# Mutating a minibinder against an SGNH hydrolase-type esterase domain

A phenylalanine stands out on one helix of this SGNH hydrolase-type esterase domain-containing protein, with a tyrosine beside it and charged side chains nearby. The starting design, a helical minibinder of 93 residues, is modelled against this site. Every structure and binding effect described here is inferred by computation, and none has been measured.

Target: MRILFVGDSMTIGAAGDHTWRYRMWQHLTRTLPDGTVHVVGPRTALHEDSHRYADPGFPAHARAHLAGWGEGWLHMAPLIGRVVAEHDADTLLVSLGLIDLGFYTGPEETLANVEAFLARARAANPTLRAVLLPVIPNVRAASDPAFAAACAHFNTLLAKTVAEHAEPRSPLLLASAPEDWSPERDTYDGTHPSPEGEHRIAAAFADALHQAWAVGGPYRFTPVC

Starting binder: EDVESVSDLFRFIFRQLHKFFGIEEFQKLFREFAREADLDDPREAFKKLLEKFAEKNDSFKPFAKESLSLVPYISEEDLEFFFQNFFGFGKRR

A model of the two together, with the target as the first chain:
């Protein structure tokens, strides 16, 4: 299983972060046989080309991703086909949309970029599997009702698109939004994941993989490395 | 264009920037300019960013003027959120 993490600032992380990619790697290596999981992608650094992950034991080969600060579906759709082909990615774990909705495109145009992303990824690998995470609104949603409505509208459209574009040979899943998301507990600044938020994001993907495809096990919030 | 929210203001400004610079050059230049920004005054920092883009492309100047006229309608909190989420600048916990 060749996993490509695709995301924005919530996925790439910054110097001093573990990242939810690390939490997911720990989970998959704990719940799958050795040699089952390969993390792939063209980037390995945190934001600003940092390599200072909070756990220096996070292996270099597991740090691969396609994520960037300030990037959305708009930016990733033109890149994904080449990245899937060059890295032989077969399983995408995708968390995008906050940047699109906040700064670039409304819900319907953002969804059109989702569709372009999926079409290009599948053209590169016709048996590709993907798990998509709904947008997790940040603290701006509390003070900007139009932004909150845009996130909710996009998430409704995303759920419909996942159901409509699911194919037996190229499965798609919508992960459940993380339960009881609390910006105070789950973020360090109202947007970006704290250690607790990293676990909740990883749990959403891990539970989707387990429940739908029998990949790994149920996610466990444990302080195991 | 109809402007119904702060997100619409950002989308208007960034559509113009992408039109004149493209996505890749925009991101490169924006990161370059933002590193020099004084984030103690995020409204002035954002205005200076737009002015620096206008210096790079004469054809963008009329649209930079229009974009600058919208900045007073963007709160400092929204501009702090923008710098934090777009560039990784601003407050860390």
């Amino acid at each position: 299983m060749r996993i490509l993490f695709v995301g924005d600032s919530m996925t790439i992380g910054a110097a001093g972060d573990h990242t939810w990619r690390y939490r997911m790697w720990q989970h998959l290596t704990r719940t799958l046989p050795d040699g089952t999981v390969h993390v792939v992608g063209p980037r390995t650094a945190l934001h600003e080309d940092s390599h200072r992950y909070a756990d220096p034991g996070f292996p270099a080969h597991a740090r691969a991703h396609l994520a960037g600060w300030g990037e959305g579906w708009l930016h990733m759709a033109p890149l994904i086909g080449r990245v899937v082909a060059e890295h032989d990615a077969d399983t995408l774990l995708v968390s995008l949309g906050l940047i699109d909705l906040g700064f670039y495109t409304g819900p319907e145009e953002t969804l059109a970029n989702v569709e372009a992303f999926l079409a290009r990824a599948r053209a590169a690998n016709p048996t590709l599997r993907a798990v998509l995470l709904p947008v997790i609104p940040n603290v701006r949603a509390a003070s900007d009702p139009a932004f909150a409505a845009a996130c909710a509208h996009f998430n409704t459209l995303l759920a419909k698109t996942v159901a409509e574009h699911a194919e037996p040979r190229s499965p798609l899943l919508l992960a459940s939004a993380p339960e009881d998301w609390s910006p105070e507990r789950d973020t360090y600044d109202g947007t970006h994941p704290s250690p607790e938020g990293e676990h909740r994001i990883a749990a959403a993907f891990a539970d989707a993989l387990h429940q739908a495809w029998a990949v790994g096990g149920p996610y466990r919030f444990t302080p195991v490395c | 264009e109809d402007v119904e929210s702060v997100s619409d203001l950002f989308r208007f400004i960034f559509r113009q920037l992408h039109k004149f610079f493209g996505i890749e050059e925009f991101q490169k230049l924006f990161r370059e300019f933002a590193r020099e920004a004084d984030l103690d005054d995020p409204r002035e920092a954002f205005k200076k960013l737009l002015e620096k883009f206008a210096e790079k492309n004469d054809s963008f100047k009329p649209f930079a003027k229009e974009s600058l006229s919208l900045v007073p309608y963007i709160s400092e909190e929204d501009l702090e959120f923008f710098f934090q989420n777009f560039f990784g600048f601003g407050k860390r916990r």

Binder helices 1 and 5 meet at the target's Phe103 and Tyr104. All mutations are in the binder, and each mutant is compared with its parent, the best design so far.

## H18R, K28E, F81H and N85E

Together, H18R, K28E, F81H and N85E are predicted to boost binding greatly, and this mutant becomes the parent. Like the asparagine before it, Glu85 bonds through its backbone to the target's Trp69, but it also packs on Phe103, hydrogen-bonds to Asn138 and forms a salt bridge with Arg140. Arg18 keeps the histidine's packing on target Leu74 and Tyr104 while reaching Glu109 and the Tyr104 backbone. His81 trades target Asn138 for Val139, and position 28 stays off the interface. Charge pairing plausibly helps, although no mutation is isolated.

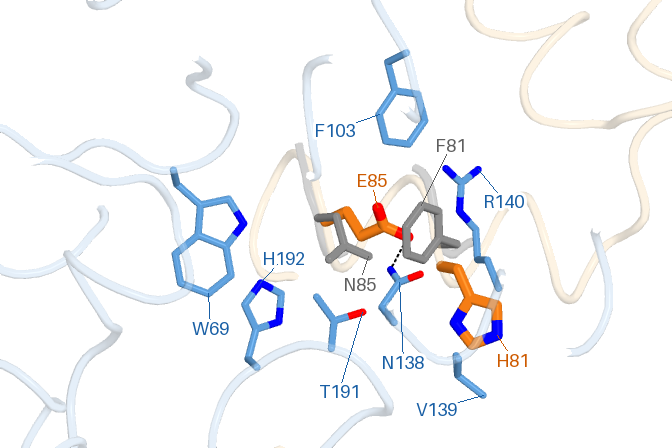
N85E and F81H near target Phe103, Asn138, Val139 and Arg140, with old side chains gray, new ones orange and target residues blue. These views use one predicted model apiece and draw its polar contacts as dashes; the description keeps to bonds found in a majority of the models.

## D78N, F82W, F86H and R92V

The mutant carrying D78N, F82W, F86H and R92V is far inferior by the score. Trp82 still rests on the target's Phe103, but His86 loses the packing that phenylalanine made on Ile99, despite gaining a hydrogen bond to Tyr104. Val92 cannot keep the arginine's salt bridge to target Asp17, and Asn78 makes no lasting contact. A polar ring may suit the hydrophobic patch poorly.

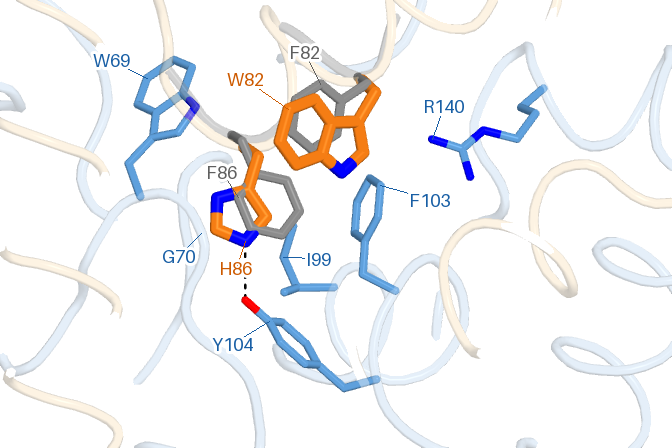
F86H and F82W beside target Ile99, Phe103 and Tyr104.

## F10T, R11K, Q84L and F86Y

Combining F10T, R11K, Q84L and F86Y is expected to reduce affinity sharply. No reliable binding mode emerges, so the new contacts are unknown. In the parent, Phe10, Arg11 and Phe86 all touch the target's Phe103, and disturbing them together may undermine that cluster.

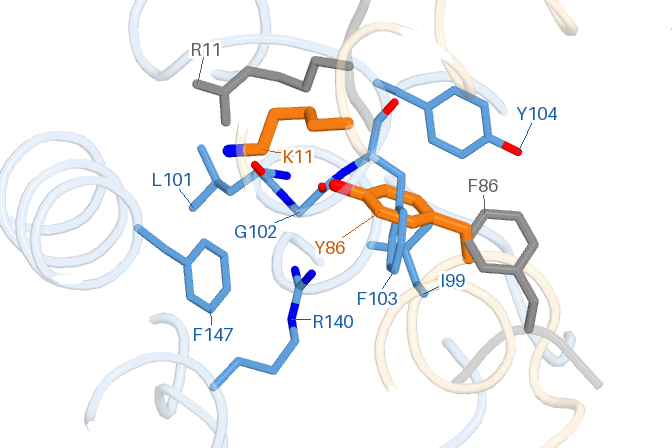
R11K and F86Y, with the mutant laid onto the parent's pose, near target Leu101, Phe103 and Tyr104.

## S7T and D78T

S7T with D78T is predicted to diminish binding. Thr7 preserves the serine's hydrogen bonds to target Asp144 but packs on Gly102 instead of Phe147, while position 78 remains out of contact. The binder's Val6 loses its backbone bond to Asp144, possibly reflecting a small adjustment of helix 1.

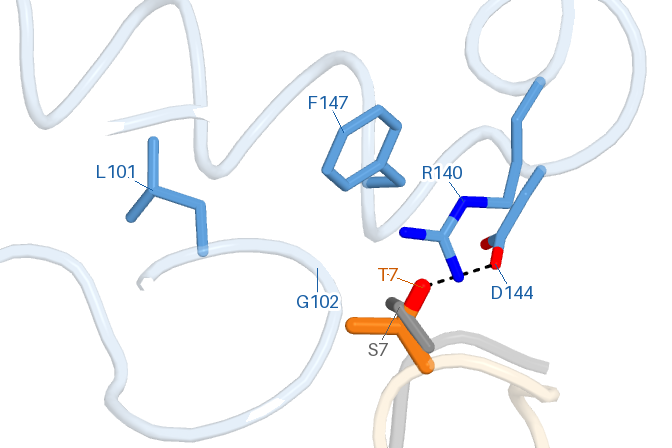
S7T among target Gly102, Asp144 and Phe147.

## V6I and E85T

A large drop in affinity is expected from V6I and E85T. Thr85 retains the contacts with target Trp69 and Phe103, but this short, neutral side chain loses those with Asn138 and Arg140. Binder positions 5 and 6 also let go of target Asp144. Either loss could account for the result.

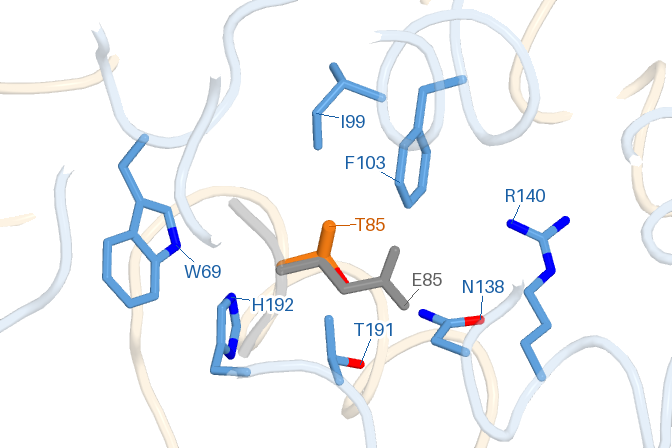
E85T near target Trp69, Phe103, Asn138 and Arg140.

## D78P and F86I

With D78P and F86I, the design is far superior by the score and becomes the new parent. Ile86 packs on the same target residues as phenylalanine did: Ile99, Phe103 and Tyr104. Elsewhere, binder Ile23 and Gln27 now reach target His75. The smaller, branched side chain may let the surfaces settle together. Pro78, like the aspartate, has no steady target contact, but could contribute by restricting the backbone.

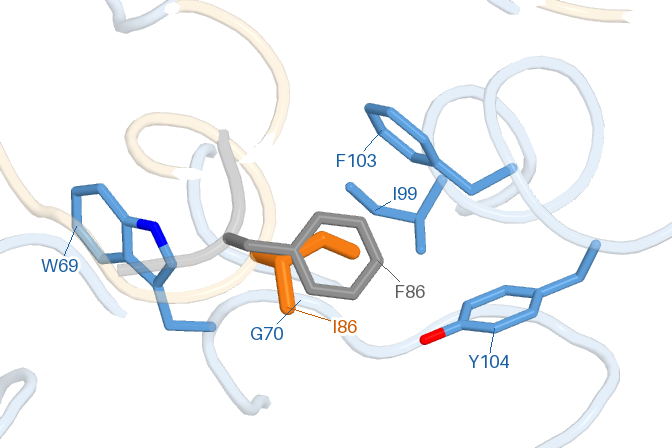
F86I against target Ile99, Phe103 and Tyr104.

## V6S and S75T

The pair V6S and S75T is expected to reduce affinity. Ser6 lacks the backbone bond that valine made to target Asp144, and its neighbors Ser5 and Ser7 also lose bonds there. Binder Arg11 pairs with Asp144, but comes close to the like charge of target Arg140. Binder position 75 stays clear of the interface, so a loosened start to helix 1 is the likelier cause.

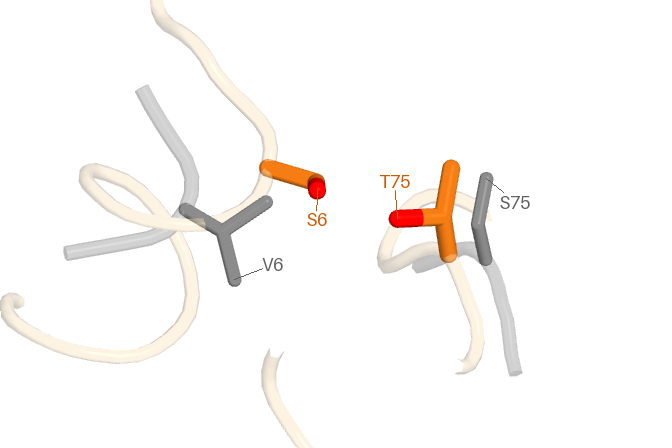
V6S and S75T, with the parent laid onto the new pose and no target residue close enough to draw.

## S7T and I86F

Introducing S7T alongside the reversion I86F is predicted to diminish binding severely. Phe86 contacts the target's Trp69, Gly70, Ile99 and Phe103, but no longer Tyr104. Thr7 hydrogen-bonds to target Arg140 and Asp144 while giving up the serine's packing on Gly102 and Phe147. Since Pro78 is still present, proline evidently does not guarantee the earlier gain.

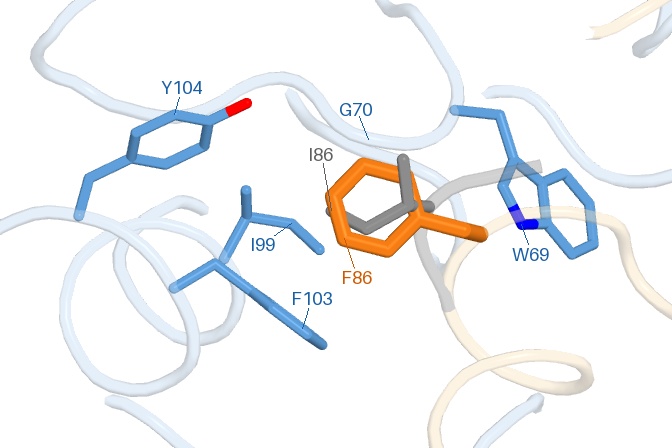
I86F near target Trp69, Gly70, Ile99, Phe103 and Tyr104.

## F82Y, E85D, F87S and R93E

The score rates the combination of F82Y, E85D, F87S and R93E far inferior, and the mutant cannot be placed with confidence. Aspartate keeps the charge of Glu85 but may be too short to reach target Asn138 and Arg140. The other mutations alter residues that touched target Phe103, His47 and Tyr188, so the cause remains open.

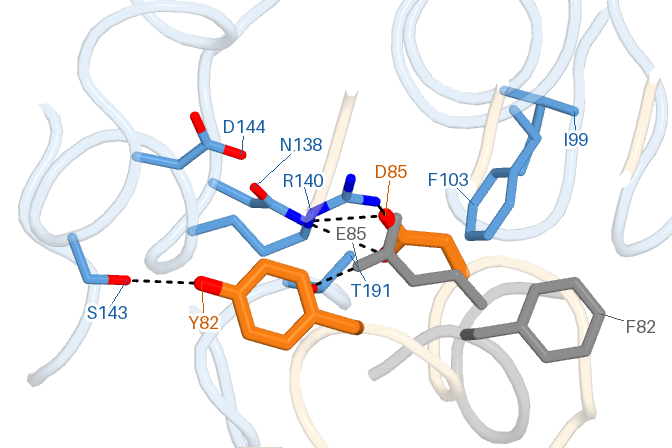
E85D and F82Y near target Phe103, Asn138 and Arg140.

## S7P, R11F, F82L and R93F

Affinity is expected to fall steeply with S7P, R11F, F82L and R93F. Proline has neither a hydroxyl nor a backbone NH, and position 7 loses its hold on target Asp144. Phe11 packs on target Phe103 and Arg140 but lacks the arginine's hydrogen bond to the Leu101 backbone. Leu82 still touches Phe103, whereas Phe93 leaves target Tyr188. Nonpolar replacements seem ill suited to these polar anchors.

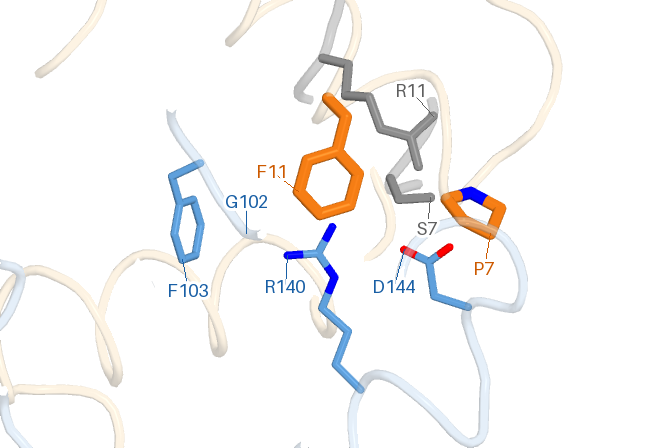
R11F and S7P, with the parent laid onto the new pose, near target Phe103, Arg140 and Asp144.

## F10L and Q84I

F10L and Q84I together are predicted to diminish binding greatly, leaving no dependable pose. In the parent, Phe10 packs on target Phe103 and Gln84 hydrogen-bonds to target Asp189. Leucine lacks the aromatic ring and isoleucine the amide, and either could matter.

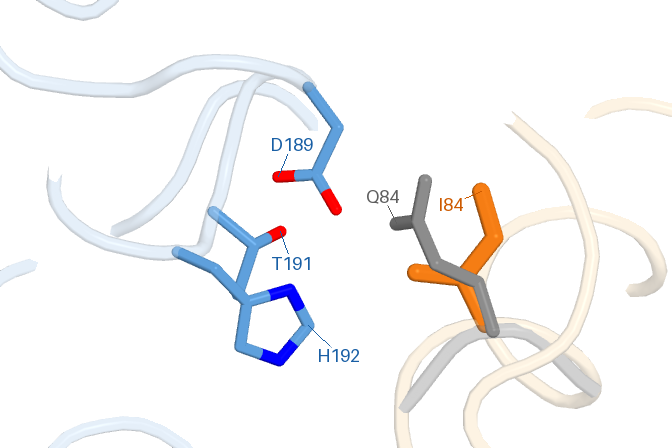
Q84I near target Asp189, Thr191 and His192.

## S7T, F10M, R18V and F87L

The mutant with S7T, F10M, R18V and F87L proves far inferior by the score. Its pose shifts, and Met10 loses the phenylalanine's contact with target Phe103. Val18 only grazes the target, without the arginine's salt bridge to Glu109, and Thr7 no longer bonds to Asp144. Leu87 keeps the backbone bond to target His47, which points to helix 1 as the probable source of trouble.

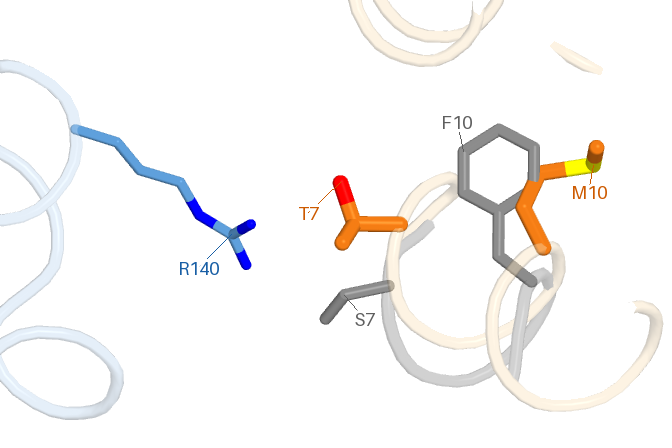
S7T and F10M, with the parent laid onto the new pose, near target Arg140.

## E4P, F10H, E85K and F87L

A large reduction in affinity is expected for E4P, F10H, E85K and F87L, and the modelled placement is uncertain. Lys85 would put a positive charge where glutamate paired with target Arg140, and His10 would bring a polar ring to Phe103. Both are plausible liabilities, whereas the original Glu4 merely brushed the target.

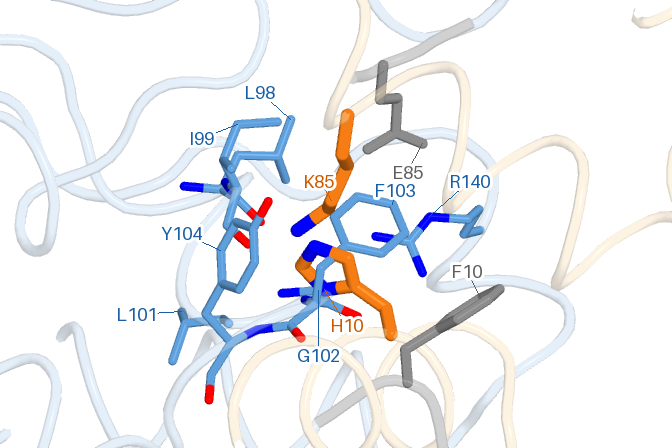
E85K and F10H, with the mutant laid onto the parent's pose, near target Phe103 and Arg140.

## S5N and S7T

S5N with S7T is predicted to leave binding essentially unchanged, so the parent is kept. Asn5 loses the serine's bond to target Asp144, while Thr7 bonds to Asp144 and Arg140. Binder Glu85 also loses its salt bridge, which is apparently dispensable in this setting. Because Thr7 can be tolerated, I86F looks the likelier reason that S7T with I86F fared so poorly.

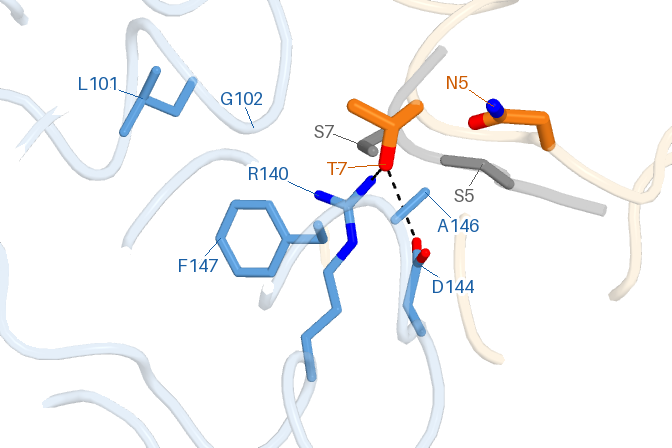
S7T and S5N near target Arg140, Asp144 and Ala146.

## R11Q, F14M, F87I and R92E

By the score, the mutant with R11Q, F14M, F87I and R92E is inferior. Gln11 keeps the backbone-directed bond to target Leu101 and adds others to Thr105 and Gly106. Met14 still packs on target Phe103 and Tyr104, Ile87 still bonds to His47, and position 92 remains marginal. These contacts explain little, although binder Ser5 and Ser7 each lose a bond to target Asp144.

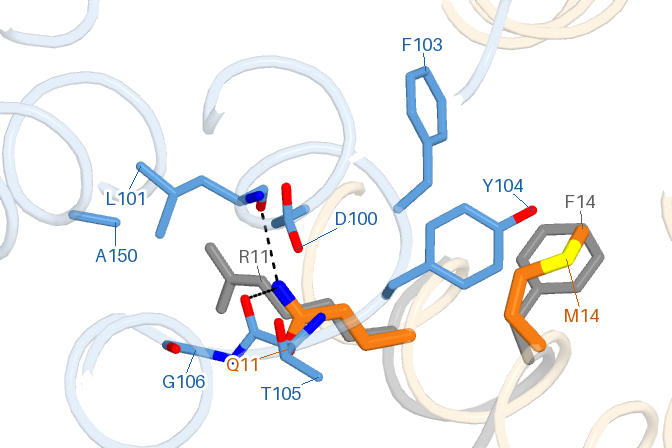
R11Q and F14M near target Leu101, Phe103, Tyr104, Thr105 and Gly106.

## What the target wants from a binder

The best design carries H18R, K28E, D78P, F81H, N85E and F86I. Its interface is modelled with confidence, and it is predicted to bind far better than the starting design.

Final binder: EDVESVSDLFRFIFRQLRKFFGIEEFQELFREFAREADLDDPREAFKKLLEKFAEKNDSFKPFAKESLSLVPYISEEPLEHFFQEIFGFGKRR

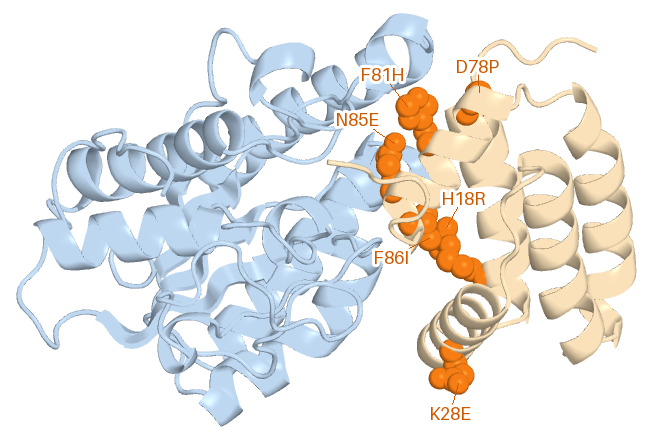
The final complex, with the target pale blue, the binder pale orange and side chains that differ from the start as orange spheres.

The predictions favor a hydrophobic cluster around the target's Phe103 and Tyr104, built from binder Phe10, Phe14, Phe82 and Ile86. At position 86, the branched aliphatic side chain appears preferable to a ring. Every mutant that replaces Phe10 fares far worse, although none changes it alone.

Around this core, the predictions favor matched polar partners. Binder Glu85 reaches target Asn138 and Arg140, Arg15 and Arg18 pair with target Glu109, and Arg11 bonds to the target's Leu101 backbone. Binder positions 5 to 7 hold target Asp144, with a small hydroxyl side chain at 7, while Gln84 bonds to target Asp189.

The changes to avoid, on this evidence, are a shorter or positive side chain at binder position 85, nonpolar replacements at 7, 11, 18 and 84, and loss of the phenyl ring at 10. Because the mutations came in groups, each of these preferences remains an inference.